The surface this binder covers is mostly helical, mixing polar and charged side chains with a few hydrophobic ones, and bordered by the target's N-terminal loop. The target is a four helix bundle protein from the Bacteroidota/Chlorobiota group, and the binder is a nanobody. All structures and outcomes here are computed, not measured.

Target sequence: MGNKVEKFEDLNVWQNAIDLCVTINISFKECKDFSFRDQIYRASVSVPSNIAEGFERQYNKEFIHFLFIAKGSIAEVRTQLIIASKLNYLKNDEYLDLLENSKKISAQLFQLIKTRKEKFN

Starting binder, numbered sequentially rather than by an antibody scheme: EVQLVESGGGLVKPGGSLRLSCAASGFTFSDVEMAWFRQAPGKEREFVSAISSEGYTNYARSVKGRFTISRDNAKNSLYLQMNSLRAEDTAVYYCAASENGEFTRSPNAYAYWGQGTLVTVSS

Backbone model:
């Protein structure tokens, strides 16, 4: 059995969340709906930020709490991606890739929460 | 006893392809996270790719788009398809397994390691 994860950067869900933030920023660079662009970017940054904050908290139940907050933030991103698609803010292939990654991050957060409930205090 | 045995390494020209395999035994393969790490001479072991028990994948930036990790739970086997190989990919490649459950790229979270297979990319 391996050692505990010692840094939040070593969590692959955190890495995937960072990549999503960067991809969202790039994908909306030419979007002239500045309010929408700012809103989806802030929601996307909240995902890895809450993973990191929860990880650095003292108690496992706090980490689980922040992972649920991150899961809420990725749902907000997914909603906003659907809106962006309907407003034609994204090329279809960009939309499908971002949507799929947001769903994968949500599923990964669910599994990490499950692991933290089952194998930790 | 847990065993991880890598195969498929060799000499290949830049731009070429190789497929690495890792045969696993001694644990319930479907329950573990699997990863490939590599180590070039004089360097620390570095993360290449991981696949969770649920099949979610993650890649180091340097290999994303060129390498594909996969697993076959029925055959207790892990694979790495390596395309568009570069000289910088030259290393010993290690198969690793973790029961940690947090889906990680930290080598410290991987308790089980193979002996490695050498990949050399040279003209």

Initially, the binder's CDR3 loop forms backbone hydrogen bonds with target Asn3, Asp10 and Asn12, while CDR2 lies against the helices. Each trial alters the incumbent, the best binder so far.

Trial 1 puts aspartate in place of Asn58 in CDR2 and is predicted to diminish binding greatly. The asparagine touches target Asn12 and hydrogen-bonds to Asn16. Aspartate adds a charge and removes a hydrogen-bond donor, but the variant cannot be placed reliably, so the cause is uncertain.

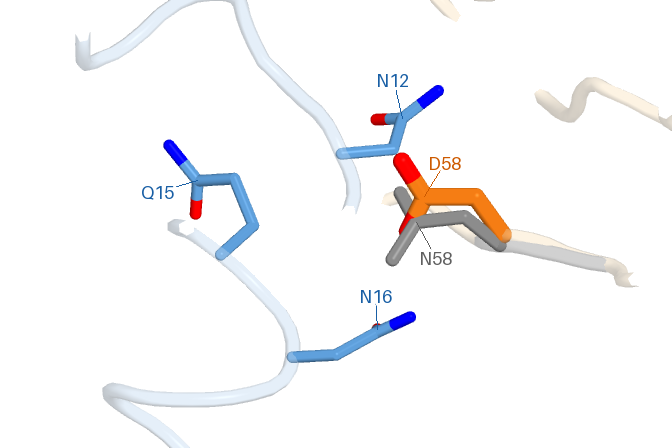
Aspartate in place of Asn58, overlaid on the incumbent's pose near target Asn12 and Asn16, with the old side chain gray, the new orange and target residues blue. Each close-up shows one of several predicted models, with close polar atoms joined by dashes; the text follows the consensus of the predictions, so the two can differ.

Trial 2, with tyrosine in place of Glu102 and serine in place of both Asn108 and Ala109, comes out far behind in the prediction. Binder Glu102 rests against target Val5, Leu112 and Phe120 and forms a salt bridge with Arg116. Losing that arrangement may matter, though no dependable complex emerges.

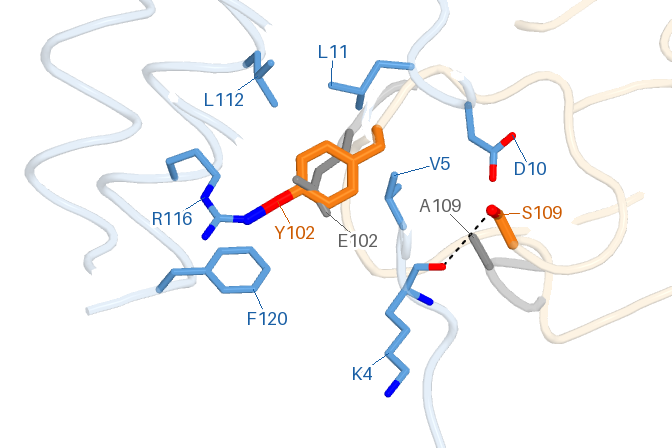
Tyrosine in place of Glu102 and serine in place of Ala109, near target Val5 and Arg116.

Trial 3 brings tyrosine in place of Asn58, glutamate in place of Ser98 and glycine in place of Phe103, and is superior by the score. Tyr58 lies against target Asn12 and Gln108. Gly103 keeps the backbone bond to target Asn12, suggesting the ring is dispensable, while Glu98 has no steady partner. All three carry forward, with no way to divide the credit.

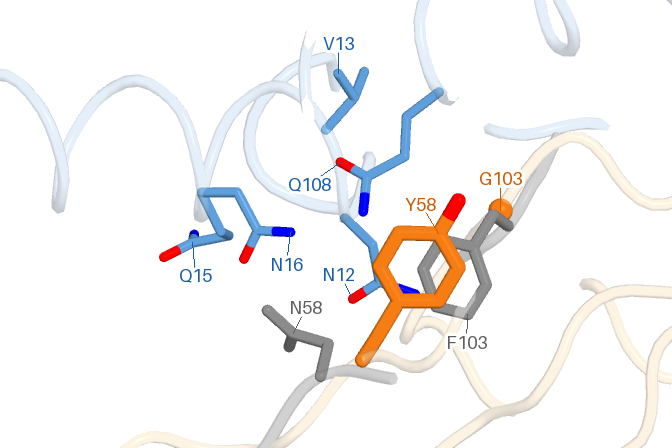
Glycine in place of Phe103 and tyrosine in place of Asn58, near target Asn12 and Gln108.

Trial 4, tyrosine in place of Val32 in CDR1, is predicted to boost binding and is kept. Neither residue steadily touches the target, but salt bridges appear from binder Glu54 and Glu98 to target Lys114 and Lys119, respectively. The ring may act indirectly, by positioning neighboring loops.

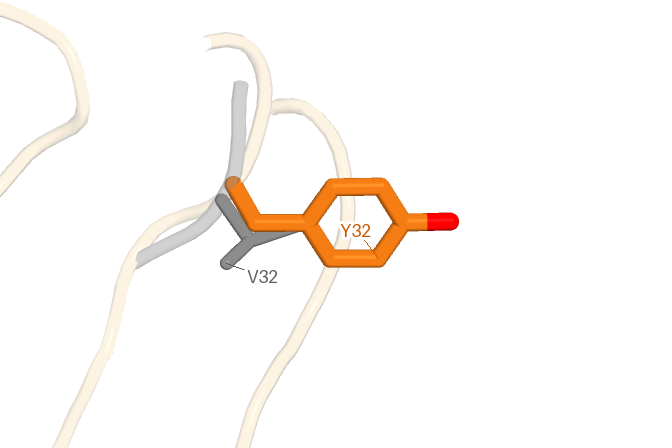
Tyrosine in place of Val32, with no target residue close enough to show.

Trial 5 combines tyrosine in place of Glu102, alanine in place of Ser106 and serine in place of Asn108, and is computed to be highly unfavorable. Tyr102 still meets target Val5 and Phe120, but leaves Leu112 and offers Arg116 a hydrogen bond instead of a salt bridge. Binder Glu98 also loses its bridge, so poorer charge pairing is a plausible cause.

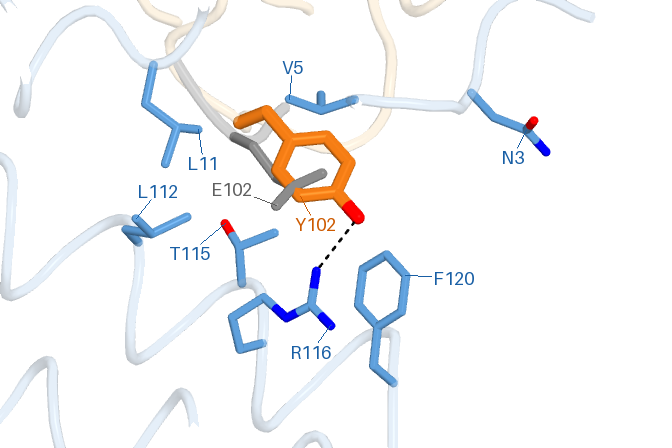
Tyrosine in place of Glu102, near target Val5, Arg116 and Phe120.

With histidine in place of Gly101, tyrosine in place of Gly103 and lysine in place of Ala109, trial 6 is much less likely to bind, by the model. The glycines bond through their backbones to target Thr115 and Asn12. Added bulk might disturb this close approach, but the variant's placement is too uncertain to tell.

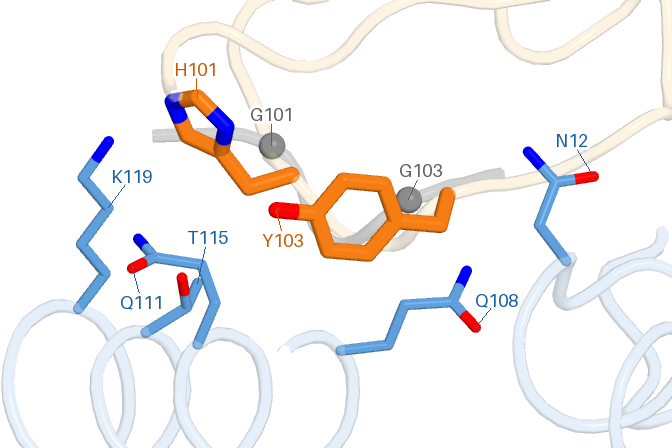
Histidine in place of Gly101 and tyrosine in place of Gly103, near target Thr115 and Asn12.

Trial 7, aspartate in place of Ser106, is inferior by the score. Both residues touch target Asp10, but aspartate brings a like charge close to it. Repulsion probably unsettles the loop, since binder Glu98 and Asn100 also lose polar contacts.

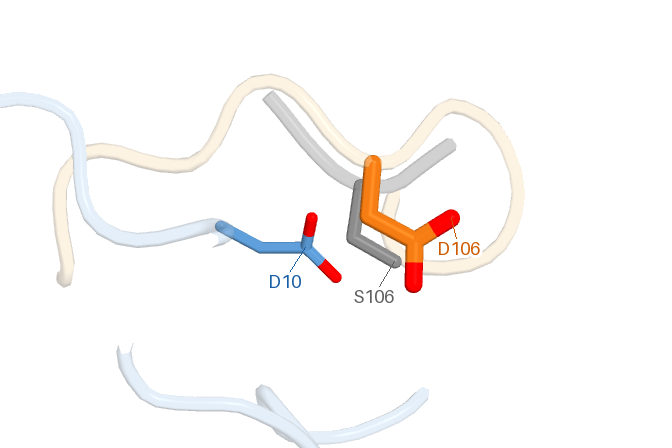
Aspartate in place of Ser106, beside target Asp10.

In trial 8, valine in place of Gly101, leucine in place of Glu102 and serine in place of Ala109 are predicted to diminish binding sharply. Position 101 loses its bond to target Thr115. Leu102 retains only target Leu112 as a partner, suggesting that hydrophobicity alone serves this site poorly.

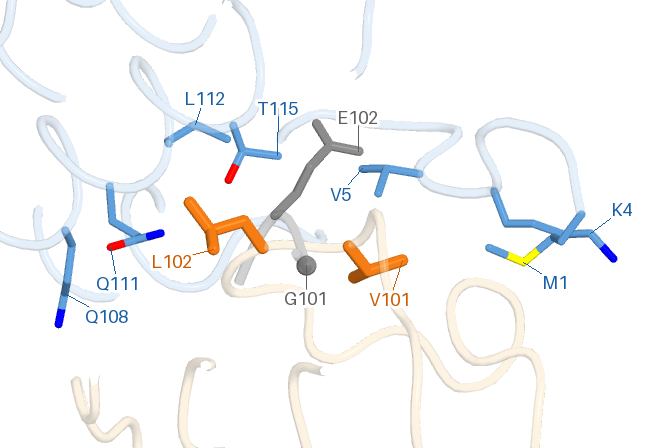
Valine in place of Gly101 and leucine in place of Glu102, near target Leu112 and Thr115.

Trial 9 puts threonine in place of both Glu54 and Tyr58, and valine in place of Glu98, and comes out far behind in the prediction. Thr58 hydrogen-bonds to target Asn16, but the binder shifts. The salt bridges to target Lys114 and Lys119 go with the glutamates, which likely contributes.

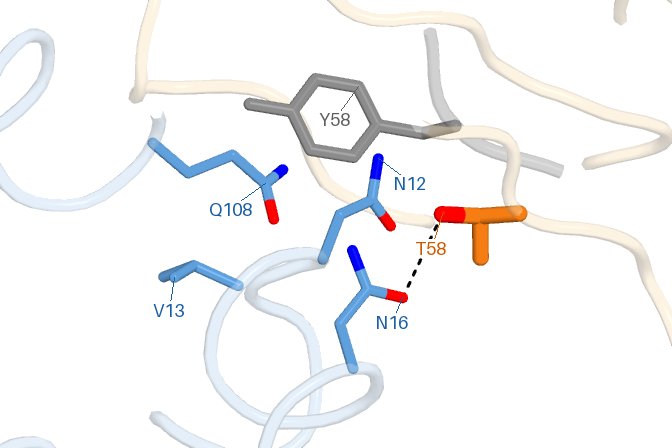
Threonine in place of Tyr58, near target Asn12, Asn16 and Gln108.

Trial 10, asparagine in place of Glu98, is computed to be unfavorable. Glutamate reaches target Lys119 and the backbone of Gly2, whereas the shorter, neutral amide holds neither. This single change argues for charge, reach or both at this position.

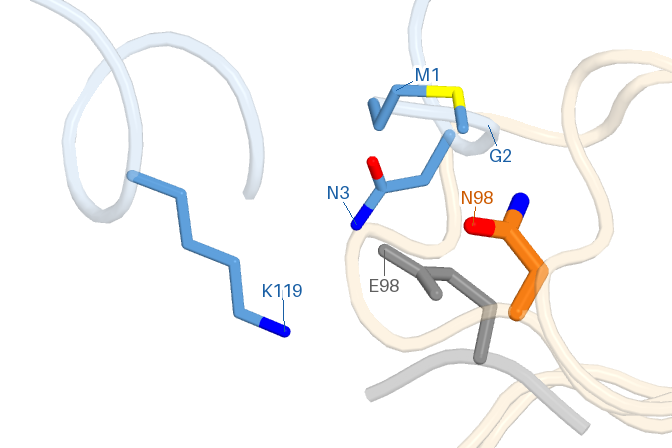
Asparagine in place of Glu98, near target Gly2 and Lys119.

Trial 11 has histidine in place of Glu54, aspartate in place of Glu102 and arginine in place of Ser106, and is far inferior by the score. The original residues engage target Lys114, Arg116 and Asp10, respectively. Asp102 keeps the charge but may be too short; without a trustworthy structure, that remains a guess.

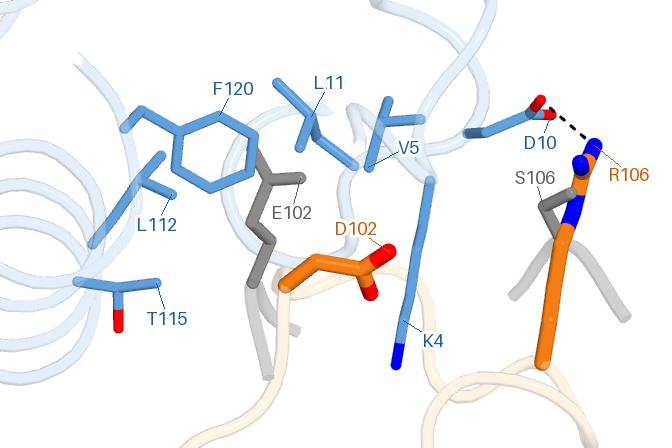
Aspartate in place of Glu102 and arginine in place of Ser106, near target Val5 and Asp10.

Trial 12, with aspartate in place of both Tyr56 and Ser106 and tryptophan in place of Tyr58, is far less likely to bind, by the model. The incumbent's tyrosines cover target Ala107, Asn12 and Gln108. The new contacts are unresolved, although Asp106 is already unfavorable alone.

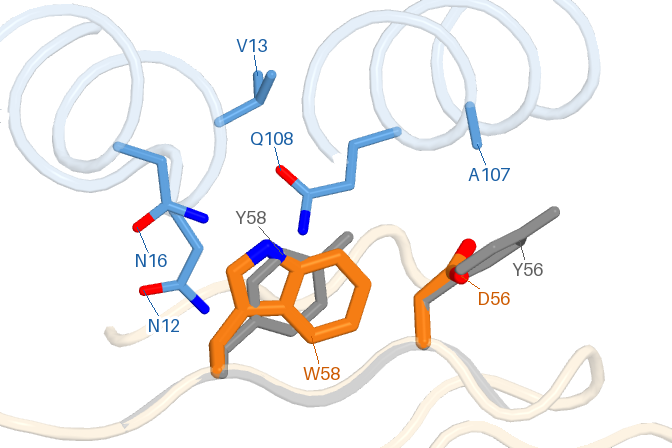
Aspartate in place of Tyr56 and tryptophan in place of Tyr58, overlaid on the incumbent's pose near target Ala107 and Gln108.

Trial 13 sets leucine in place of Tyr56, glycine in place of Thr57 and aspartate in place of Tyr58, and comes out ahead in the prediction. Where Tyr56 touches target Ala107, leucine also reaches Gln108 and Gln111. The Gly57 backbone bonds to target Lys104. Asp58 forms a salt bridge with that lysine and hydrogen-bonds to target Asn16 and Gln108. All three join the incumbent. The contrast with trial 1 suggests that aspartate's value depends on its surroundings, perhaps including the flexible glycine beside it.

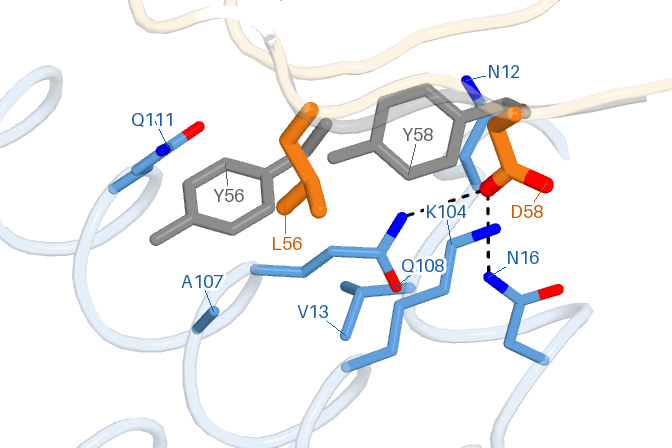
Leucine in place of Tyr56 and aspartate in place of Tyr58, near target Asn16, Lys104 and Gln108.

In trial 14, glutamate in place of Gly57, alanine in place of Asp58 and proline in place of Ser106 are computed to be strongly unfavorable. Alanine cannot reproduce aspartate's polar bonds, and proline restricts the backbone. Either could contribute, but the model settles on no convincing arrangement.

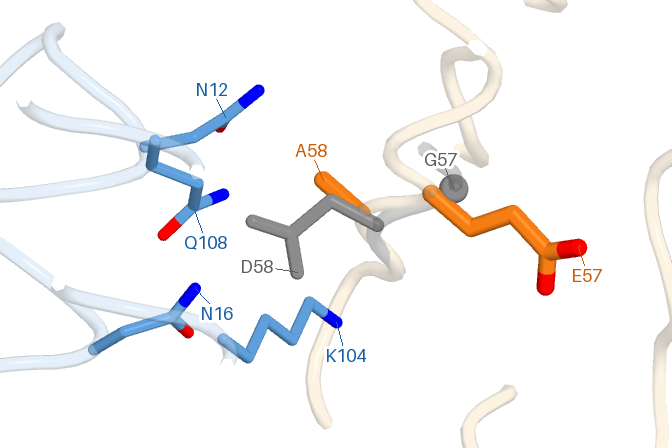
Glutamate in place of Gly57 and alanine in place of Asp58, overlaid on the incumbent's pose near target Asn16 and Lys104.

Trial 15 uses tyrosine in place of Glu102, alanine in place of Ser106 and serine in place of Ala109, and is greatly inferior by the score. Tyr102 touches target Val5 and Phe120 but loses Leu112 and Arg116. Binder Asn108 is retained here, so its replacement is not needed for a setback like that of trial 5.

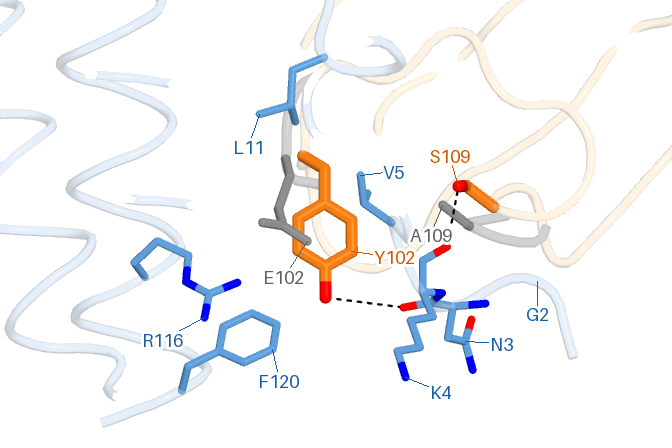
Tyrosine in place of Glu102 and serine in place of Ala109, near target Lys4, Val5 and Phe120.

Trial 16, glycine in place of Asp58, is predicted to diminish binding severely. Aspartate's bonds to target Asn16, Lys104 and Gln108 give way to a glancing contact with Asn16, and the binder shifts. In this setting, the carboxylate appears to anchor CDR2.

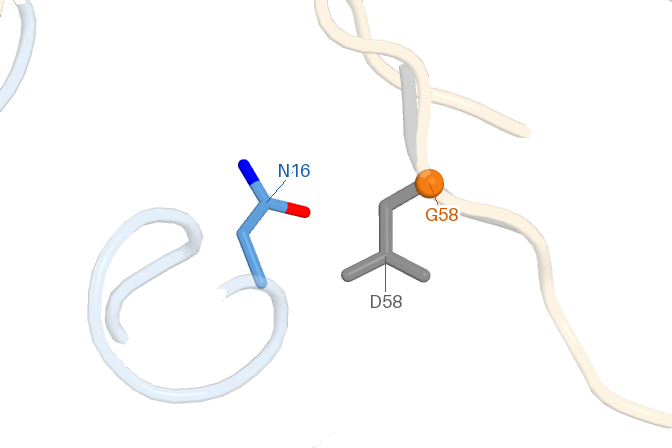
Glycine in place of Asp58 near target Asn16, with the incumbent overlaid on the new pose.

The best design overall is that of trial 13, far ahead of the start in the prediction. It carries Tyr32, Leu56, Gly57, Asp58, Glu98 and Gly103.

Its sequence: EVQLVESGGGLVKPGGSLRLSCAASGFTFSDYEMAWFRQAPGKEREFVSAISSEGLGDYARSVKGRFTISRDNAKNSLYLQMNSLRAEDTAVYYCAAEENGEGTRSPNAYAYWGQGTLVTVSS

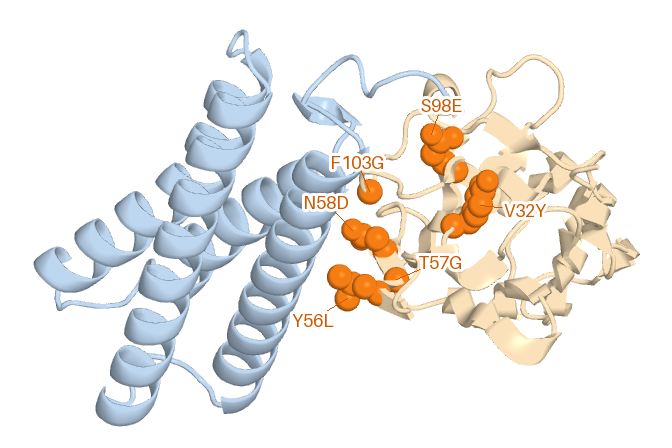
The final complex, with the target pale blue, the binder pale orange and side chains that differ from the start as orange spheres.

Against this target, the predictions favor acidic side chains that reach basic partners: binder Glu54, Asp58, Glu98 and Glu102 pair with target Lys114, Lys104, Lys119 and Arg116, respectively. Single changes support Glu98 and Asp58, the latter in a binder with hydrophobic Leu56 and small Gly57. Every replacement of Glu102 falls far behind, though always alongside other changes.

The predictions also favor tyrosine at binder position 32, away from direct contact, and a CDR3 that bonds through its backbone, with glycines at 101 and 103. They argue against negative charge at binder position 106 beside target Asp10, against removing the paired acids and, more tentatively, against bulk at those two glycines.